Designing a minibinder against an aphid FLYWCH-type domain-containing protein

The target was a FLYWCH-type domain-containing protein from Aphidinae.

Target sequence: MEIVKTNNGGNKICFNGHMYVIKHLGKNKITWCCMKASFLKCTGTMYTELQHDNPVEKNPHYHLPDKEEIKVTKCIQKMKDQVTSSRMINPVEIFTENVSQIETATKDRMPTEDPVKRMLRRQRSKNCPINSTMIEARR

Starting binder sequence: MFLIEFRDEETEKEILNLYGKIQYFADDVADDPEIYKEVQKLGAQLIEVLEKVSPELAEDFRKDINEFLEENQ

Backbone model:
Amino acid sequence: MEIVKTNNGGNKICFNGHMYVIKHLGKNKITWCCMKASFLKCTGTMYTELQHDNPVEKNPHYHLPDKEEIKVTKCIQKMKDQVTSSRMINPVEIFTENVSQIETATKDRMPTEDPVKRMLRRQRSKNCPINSTMIEARR
Amino acid sequence: MFLIEFRDEETEKEILNLYGKIQYFADDVADDPEIYKEVQKLGAQLIEVLEKVSPELAEDFRKDINEFLEENQ
């Protein structure tokens, strides 16, 4: 079981090839629903304790598990983390290095390079208010 | 249709692949015209595949992605 951040800073949970988001924060447990619930009308659900322990699948999914999607999601999150922690490495280098480290099957599932690089540049700008003002004066 | 039944694993994998790629860029569509175009392209490809399997799901997704793109112009 793995925890991955959402684009909005919330948590996703990955378990047995499926990704989940919080449906309900209960008194003693968290109910998670499938990320594809809206798209595929999937009723896949699971429970954990409040500390994300003891995962228990409740309702089955209506679609195949997708381990490659999880690998791509983690790879993209790693790129986002790298672009915010280091202002010296450009998005081209971040993308190329991370893609070189993943398996061919996972590479086939990656989005194309140009949109990813644009997303990384935007991520960096959100986390650099002072440098944004000074950068346009230099180039 | 409440439940989705795919005809085969390869078609389901293609659907999941296209949807996943769209999801990676959803938060950036409003701020970047090139990402907007990429999502439009991926959405059209996904609709084409969905129509072969479930015209109802294809229409639901068409409505959803058109609303999303319109809201993020």
């Amino acid at each position: 079981m793995e925890i991955v951040k959402t684009n909005n800073g919330g948590n996703k949970i990955c378990f047995n090839g499926h990704m989940y988001v919080i449906k309900h924060l209960g008194k003693n447990k968290i109910t998670w629903c499938c990320m594809k619930a809206s798209f595929l009308k999937c009723t896949g659900t699971m429970y954990t304790e409040l500390q994300h322990d003891n995962p228990v699948e409740k309702n089955p999914h209506y679609h195949l598990p997708d381990k490659e999607e999880i690998k791509v999601t983690k790879c993209i999150q790693k790129m986002k983390d790298q672009v915010t922690s280091s202002r010296m490495i450009n998005p081209v280098e971040i993308f190329t290095e991370n893609v070189s480290q993943i398996e061919t099957a996972t590479k086939d599932r990656m989005p194309t390079e140009d949109p990813v690089k644009r997303m990384l540049r935007r991520q960096r700008s959100k986390n650099c208010p002072i440098n944004s003002t000074m950068i346009e004066a230099r180039r | 249709m409440f439940l989705i039944e795919f005809r085969d694993e390869e078609t389901e994998k293609e659907i999941l692949n296209l949807y996943g790629k769209i999801q990676y860029f959803a938060d950036d569509v409003a701020d970047d015209p090139e990402i907007y175009k990429e999502v439009q392209k991926l959405g059209a490809q996904l609709i084409e595949v969905l129509e072969k399997v479930s015209p109802e799901l294809a229409e639901d997704f068409r409505k959803d992605i058109n609303e999303f793109l319109e809201e993020n112009q």

All structures and outcomes here were predicted by computer, not measured in the laboratory.

The first candidate, L3V/Q23H/E34D, weakened predicted binding relative to the starting design. Binder L3, in the opening loop, had rested on target Y62, Q23 in helix 1 had grazed target M35, and E34 in helix 2 had lain against target R118. The candidate could not be placed reliably, leaving the cause unclear.

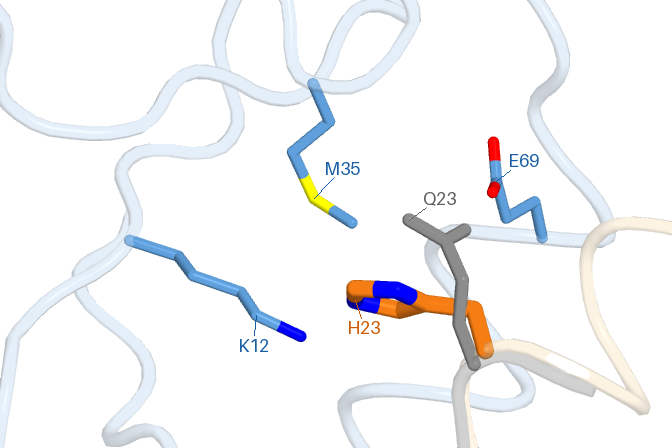
Q23H near target K12, M35 and E69, with the old side chain gray, the new one orange and target residues blue. Only one of the repeated predictions is pictured each time, with dashes for its possible hydrogen bonds; the text follows the consensus of the predictions, so the two can differ.

With E34S alone, computed binding went down sharply and no dependable pose emerged. Serine lacks glutamate's reach and negative charge, both of which probably suited target R118.

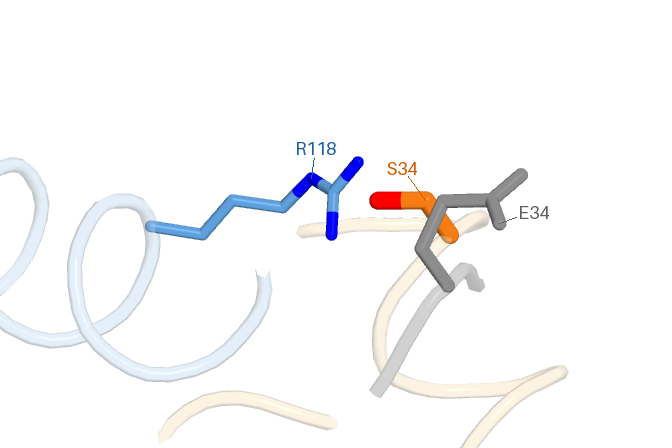
E34S beside target R118.

N17R/D27N/D28G was predicted to destabilize the complex. In helix 1, binder N17 had hydrogen-bonded to target R109, D27 had hydrogen-bonded to target N7, and D28 had touched target M119. Adding positive charge and removing acids may suit this arginine-rich surface poorly, but the new pose was too uncertain to tell.

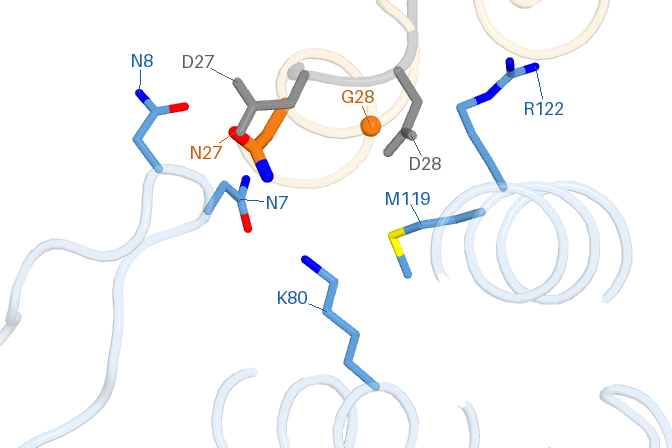
D27N/D28G laid onto the earlier pose, with target N7, N8, K80, M119 and R122.

The modelled interface deteriorated with E9S/E12R. Both helix 1 glutamates had leaned on target L64, and E12 had also hydrogen-bonded to its backbone. The replacements may have disturbed that patch, though no trustworthy pose showed how.

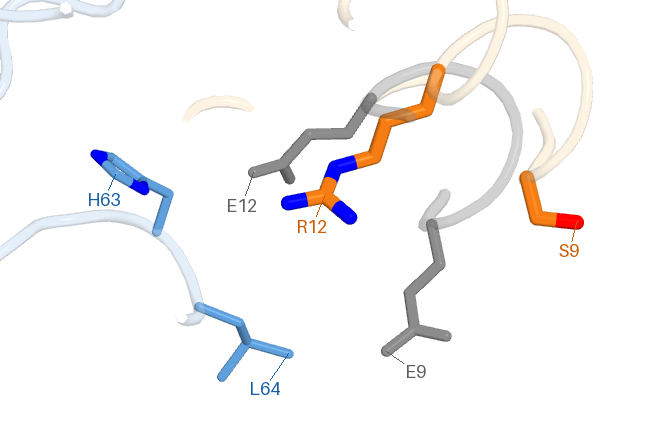
E9S/E12R near target H63 and L64.

N17Y made predicted binding much weaker, leaving the binder's placement unresolved. A bulky ring may not fit where the small amide had bonded to target R109.

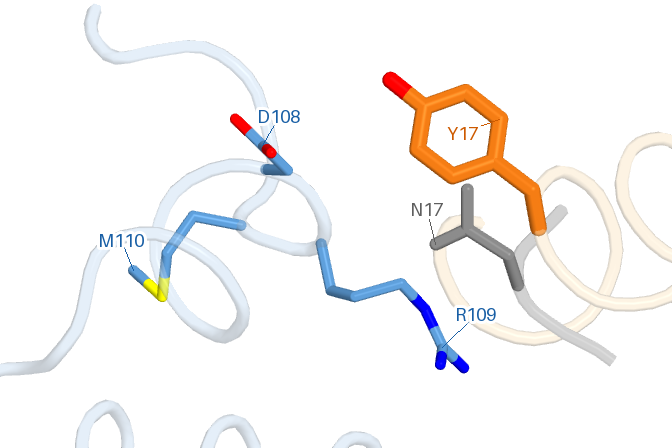
N17Y with target D108, R109 and M110.

D27P lowered computed binding and also gave no reliable pose. Proline cannot supply aspartate's side-chain hydrogen bond to target N7, and it may have distorted helix 1.

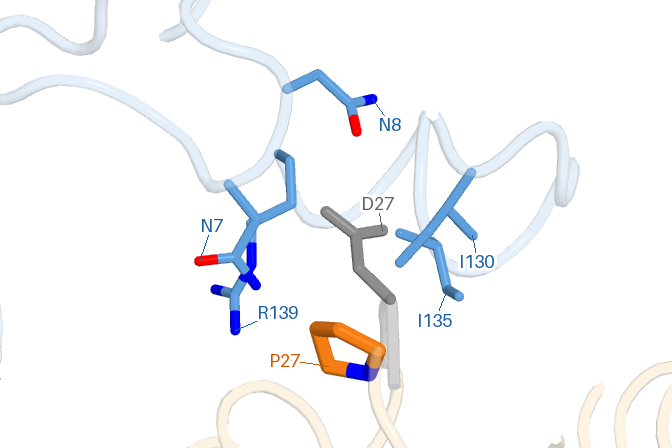
D27P with target N7, N8, I130, I135 and R139.

F2V/K21L/D32N was predicted to destabilize the complex greatly. Binder F2 had only brushed the target, K21 in helix 1 had lain along target R109, and loop residue D32 had formed salt bridges with target R118 and R122. Neutralizing D32 was a plausible cause, but it was never tested alone and the pose was uncertain.

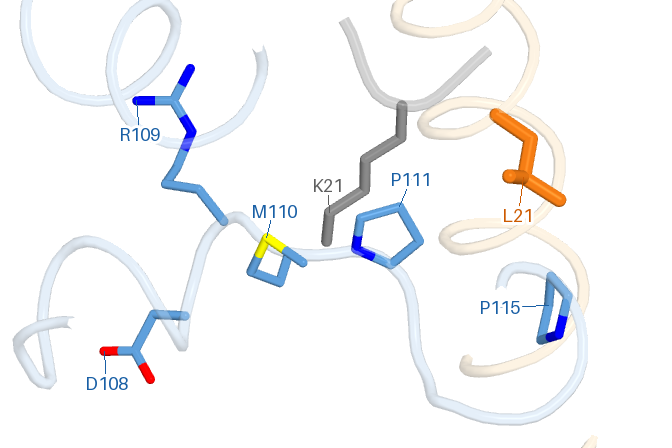
K21L with target D108, R109, M110, P111 and P115.

With M1N/L16N, the modelled interface improved, and this candidate became the current lead. Binder position 1 made no lasting contact before or after. In helix 1, L16 had merely rested against target K36, whereas N16 hydrogen-bonded to it, and binder K21 gained contact with target P111. A polar amide plausibly suited the lysine better, although the two replacements were not separated.

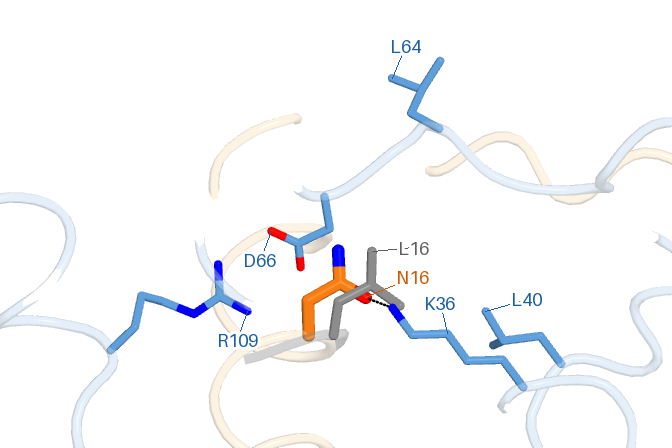
L16N with target K36, L40, L64, D66 and R109.

Computed binding fell steeply with I15L/K21A/E34L. Binder I15 in helix 1 had touched target F39, K21 had touched target P111, and E34 had touched target R118. No credible pose remained. Losing the acid at 34 echoed E34S, but any of these replacements could have contributed.

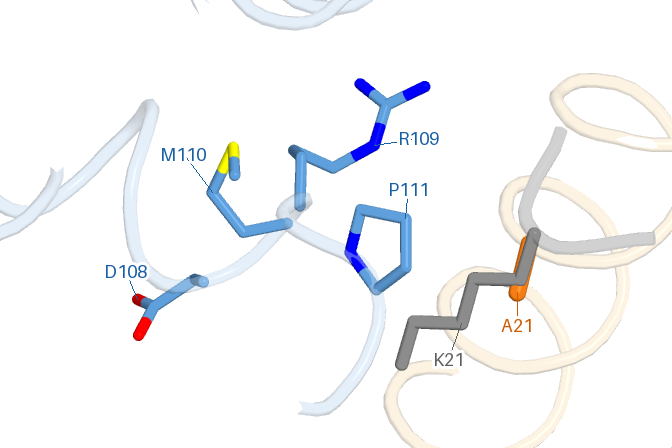
K21A with target D108, R109, M110 and P111.

F2K/I4K left predicted binding about the same and was not kept. Binder F2 had skimmed target Y62 and I4 had rested on target L40, while neither lysine held a contact. These opening-loop contacts therefore seemed dispensable.

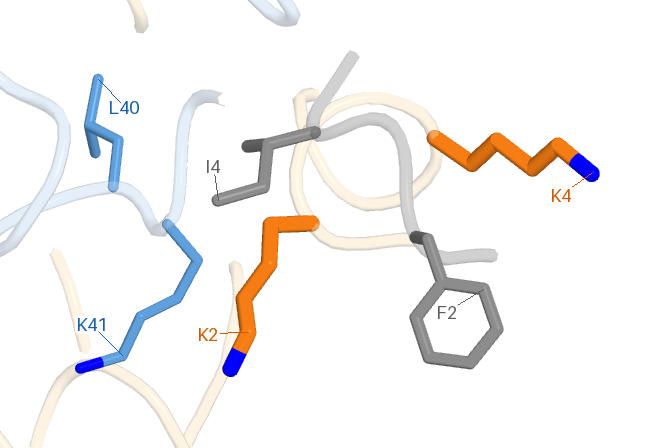
F2K/I4K near target L40 and K41, with the old binder laid onto the new pose.

L57F, in helix 3, left the modelled interface essentially as good as before and was also set aside. The ring settled against target F39 and L40, which leucine had hardly reached, but binder L50 lost contact with target F39. Gain and loss may have cancelled.

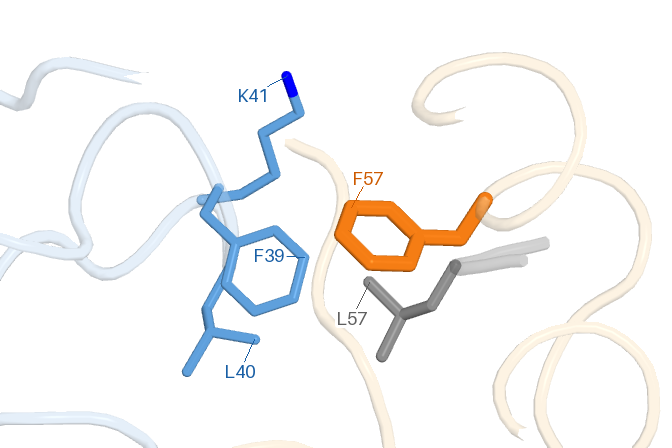
L57F with target F39, L40 and K41.

Y19H was predicted to stabilize the complex and joined the current lead. In helix 1, histidine kept tyrosine's contacts with target K36 and F39 and added target L40, suggesting that the smaller ring fitted more snugly. The hydrogen bond from binder N16 to target K36 disappeared, so it was evidently not required for a favorable prediction.

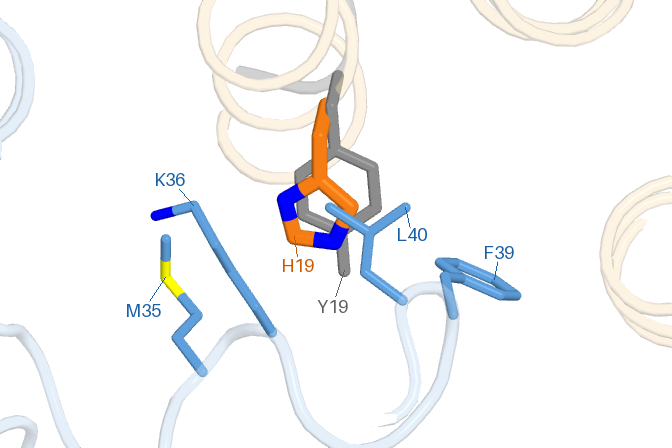
Y19H with target M35, K36, F39 and L40.

Predicted binding was far weaker with I22Q/F25Y, both in helix 1. Binder Q22 lost isoleucine's faint contact with target F39. Y25 kept phenylalanine's contacts with target P111, P115 and M119 but lost V116. Binder E38 also left target P115, while binder D60 gained a salt bridge to target K41. Added polarity beside nonpolar surfaces may have been costly at either position.

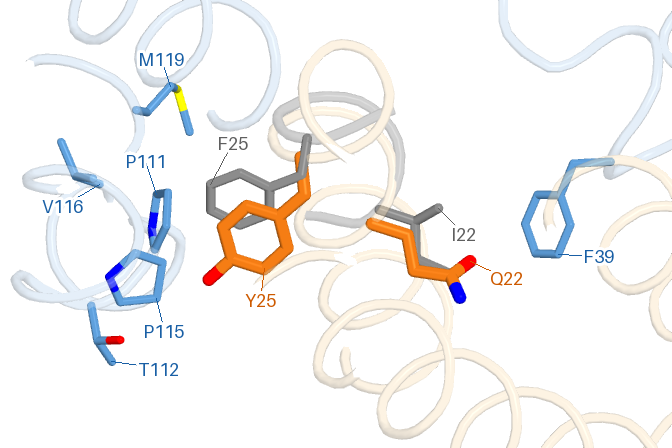
I22Q/F25Y with target F39, P111, T112, P115, V116 and M119.

G20L, in helix 1, made computed binding go down. Glycine had scarcely reached target E69, whereas leucine pressed on target M19 and E69. Binder Y24 gained hydrogen bonds to target T73, and binder N17 switched its bond from the side chain of target R109 to its backbone. More contact did not help, perhaps because a greasy side chain crowded a charged one.

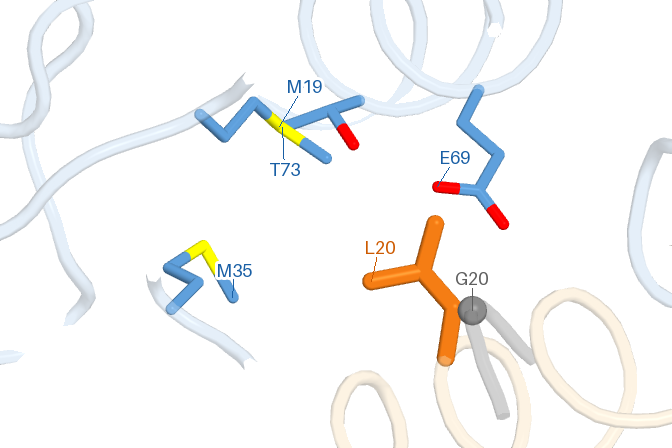
G20L with target M19, M35, E69 and T73.

The modelled interface deteriorated with L3F/N17S/E34D. Binder F3 lost leucine's light touch on target Y62 and L64, but S17 still hydrogen-bonded to target R109, and D34 added a salt bridge to target R118. Binder Y24 also reached target T73, and binder D60 paired with target K41. These contacts did not explain the decline.

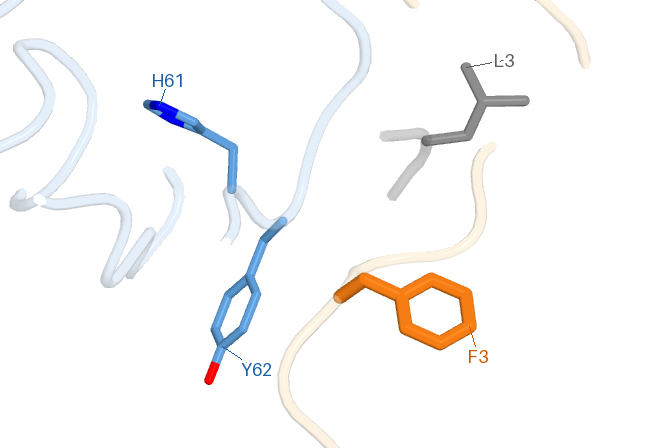
L3F near target H61 and Y62, with the old binder laid onto the new pose.

K13R/I35D/D60E strengthened predicted binding, and all three replacements entered the current lead. Binder position 13 stayed clear of the target. In helix 2, I35 had rested on target R118 and M119, whereas D35 formed salt bridges with target R118 and R122. In helix 3, E60 reached target K41, which D60 had not held. Binder N16 regained its bond to target K36 and engaged target D66 and R109, while binder E12, N17 and K21 gave up contacts. Better charge matching was a likely explanation, though no replacement was isolated.

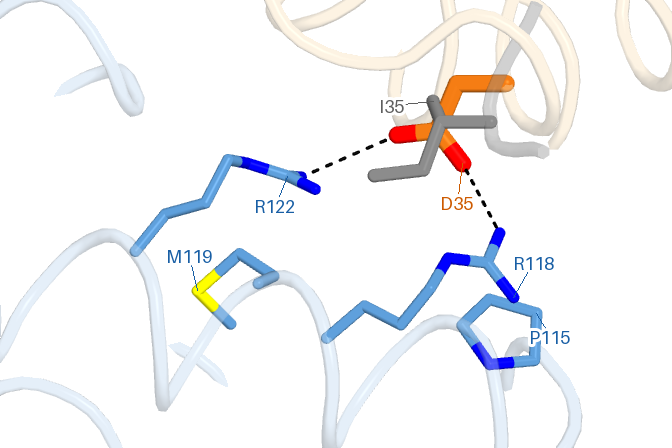
I35D with target P115, R118, M119 and R122.

F25L was predicted to destabilize the complex severely. Leucine still touched target P115, as phenylalanine had, but the binder shifted. Binder F6, E9 and E12 picked up contacts with target L40, L64 and H63, respectively, while binder I15 left target L40 and binder N16 left target K36 and D66. The phenyl ring's shape may have helped hold helix 1 in position.

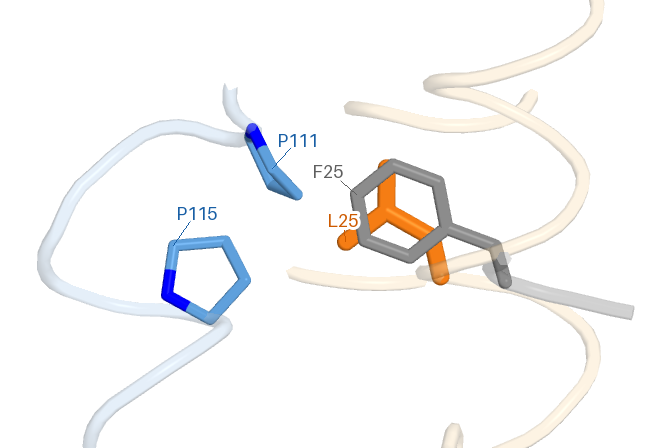
F25L with target P111 and P115.

The best design overall carried M1N/K13R/L16N/Y19H/I35D/D60E. Its predicted binding was far stronger than that of the starting design, and its interface was modelled with confidence.

Final binder sequence: NFLIEFRDEETEREINNLHGKIQYFADDVADDPEDYKEVQKLGAQLIEVLEKVSPELAEEFRKDINEFLEENQ

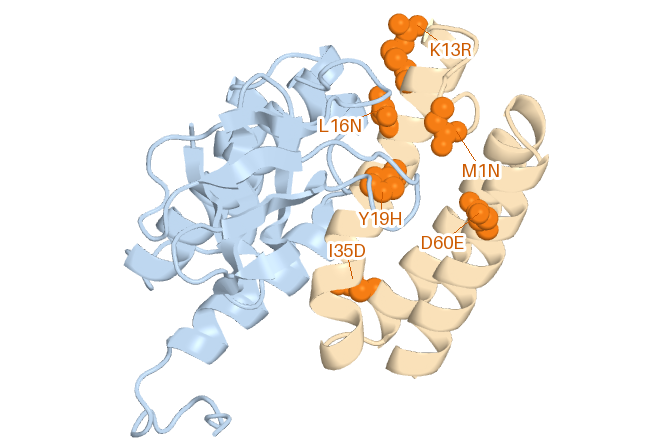
The final complex, with the target pale blue, the binder pale orange and side chains that differ from the start as orange spheres.

For this target, the predictions favor acidic binder residues facing its basic helix: D28, D32, E34 and D35 around target R118 and R122, and D31 by target K126. Binder E60 and D64 similarly complement target K41. The predictions also favor F25 on target P115, Y24 on target I76 and P111, and nonpolar binder residues such as I15, L50, L57, F61 and I65 around target F39 and L40, with the compact ring of H19 alongside. Small polar side chains suit binder positions 16, 17 and 27, near target K36, R109 and N7. Some of these preferences rest only on modelled contacts or combined replacements. The clearest things to avoid are a bulky ring at binder position 17, leucine at 20 or 25, proline at 27 and loss of the glutamate at 34.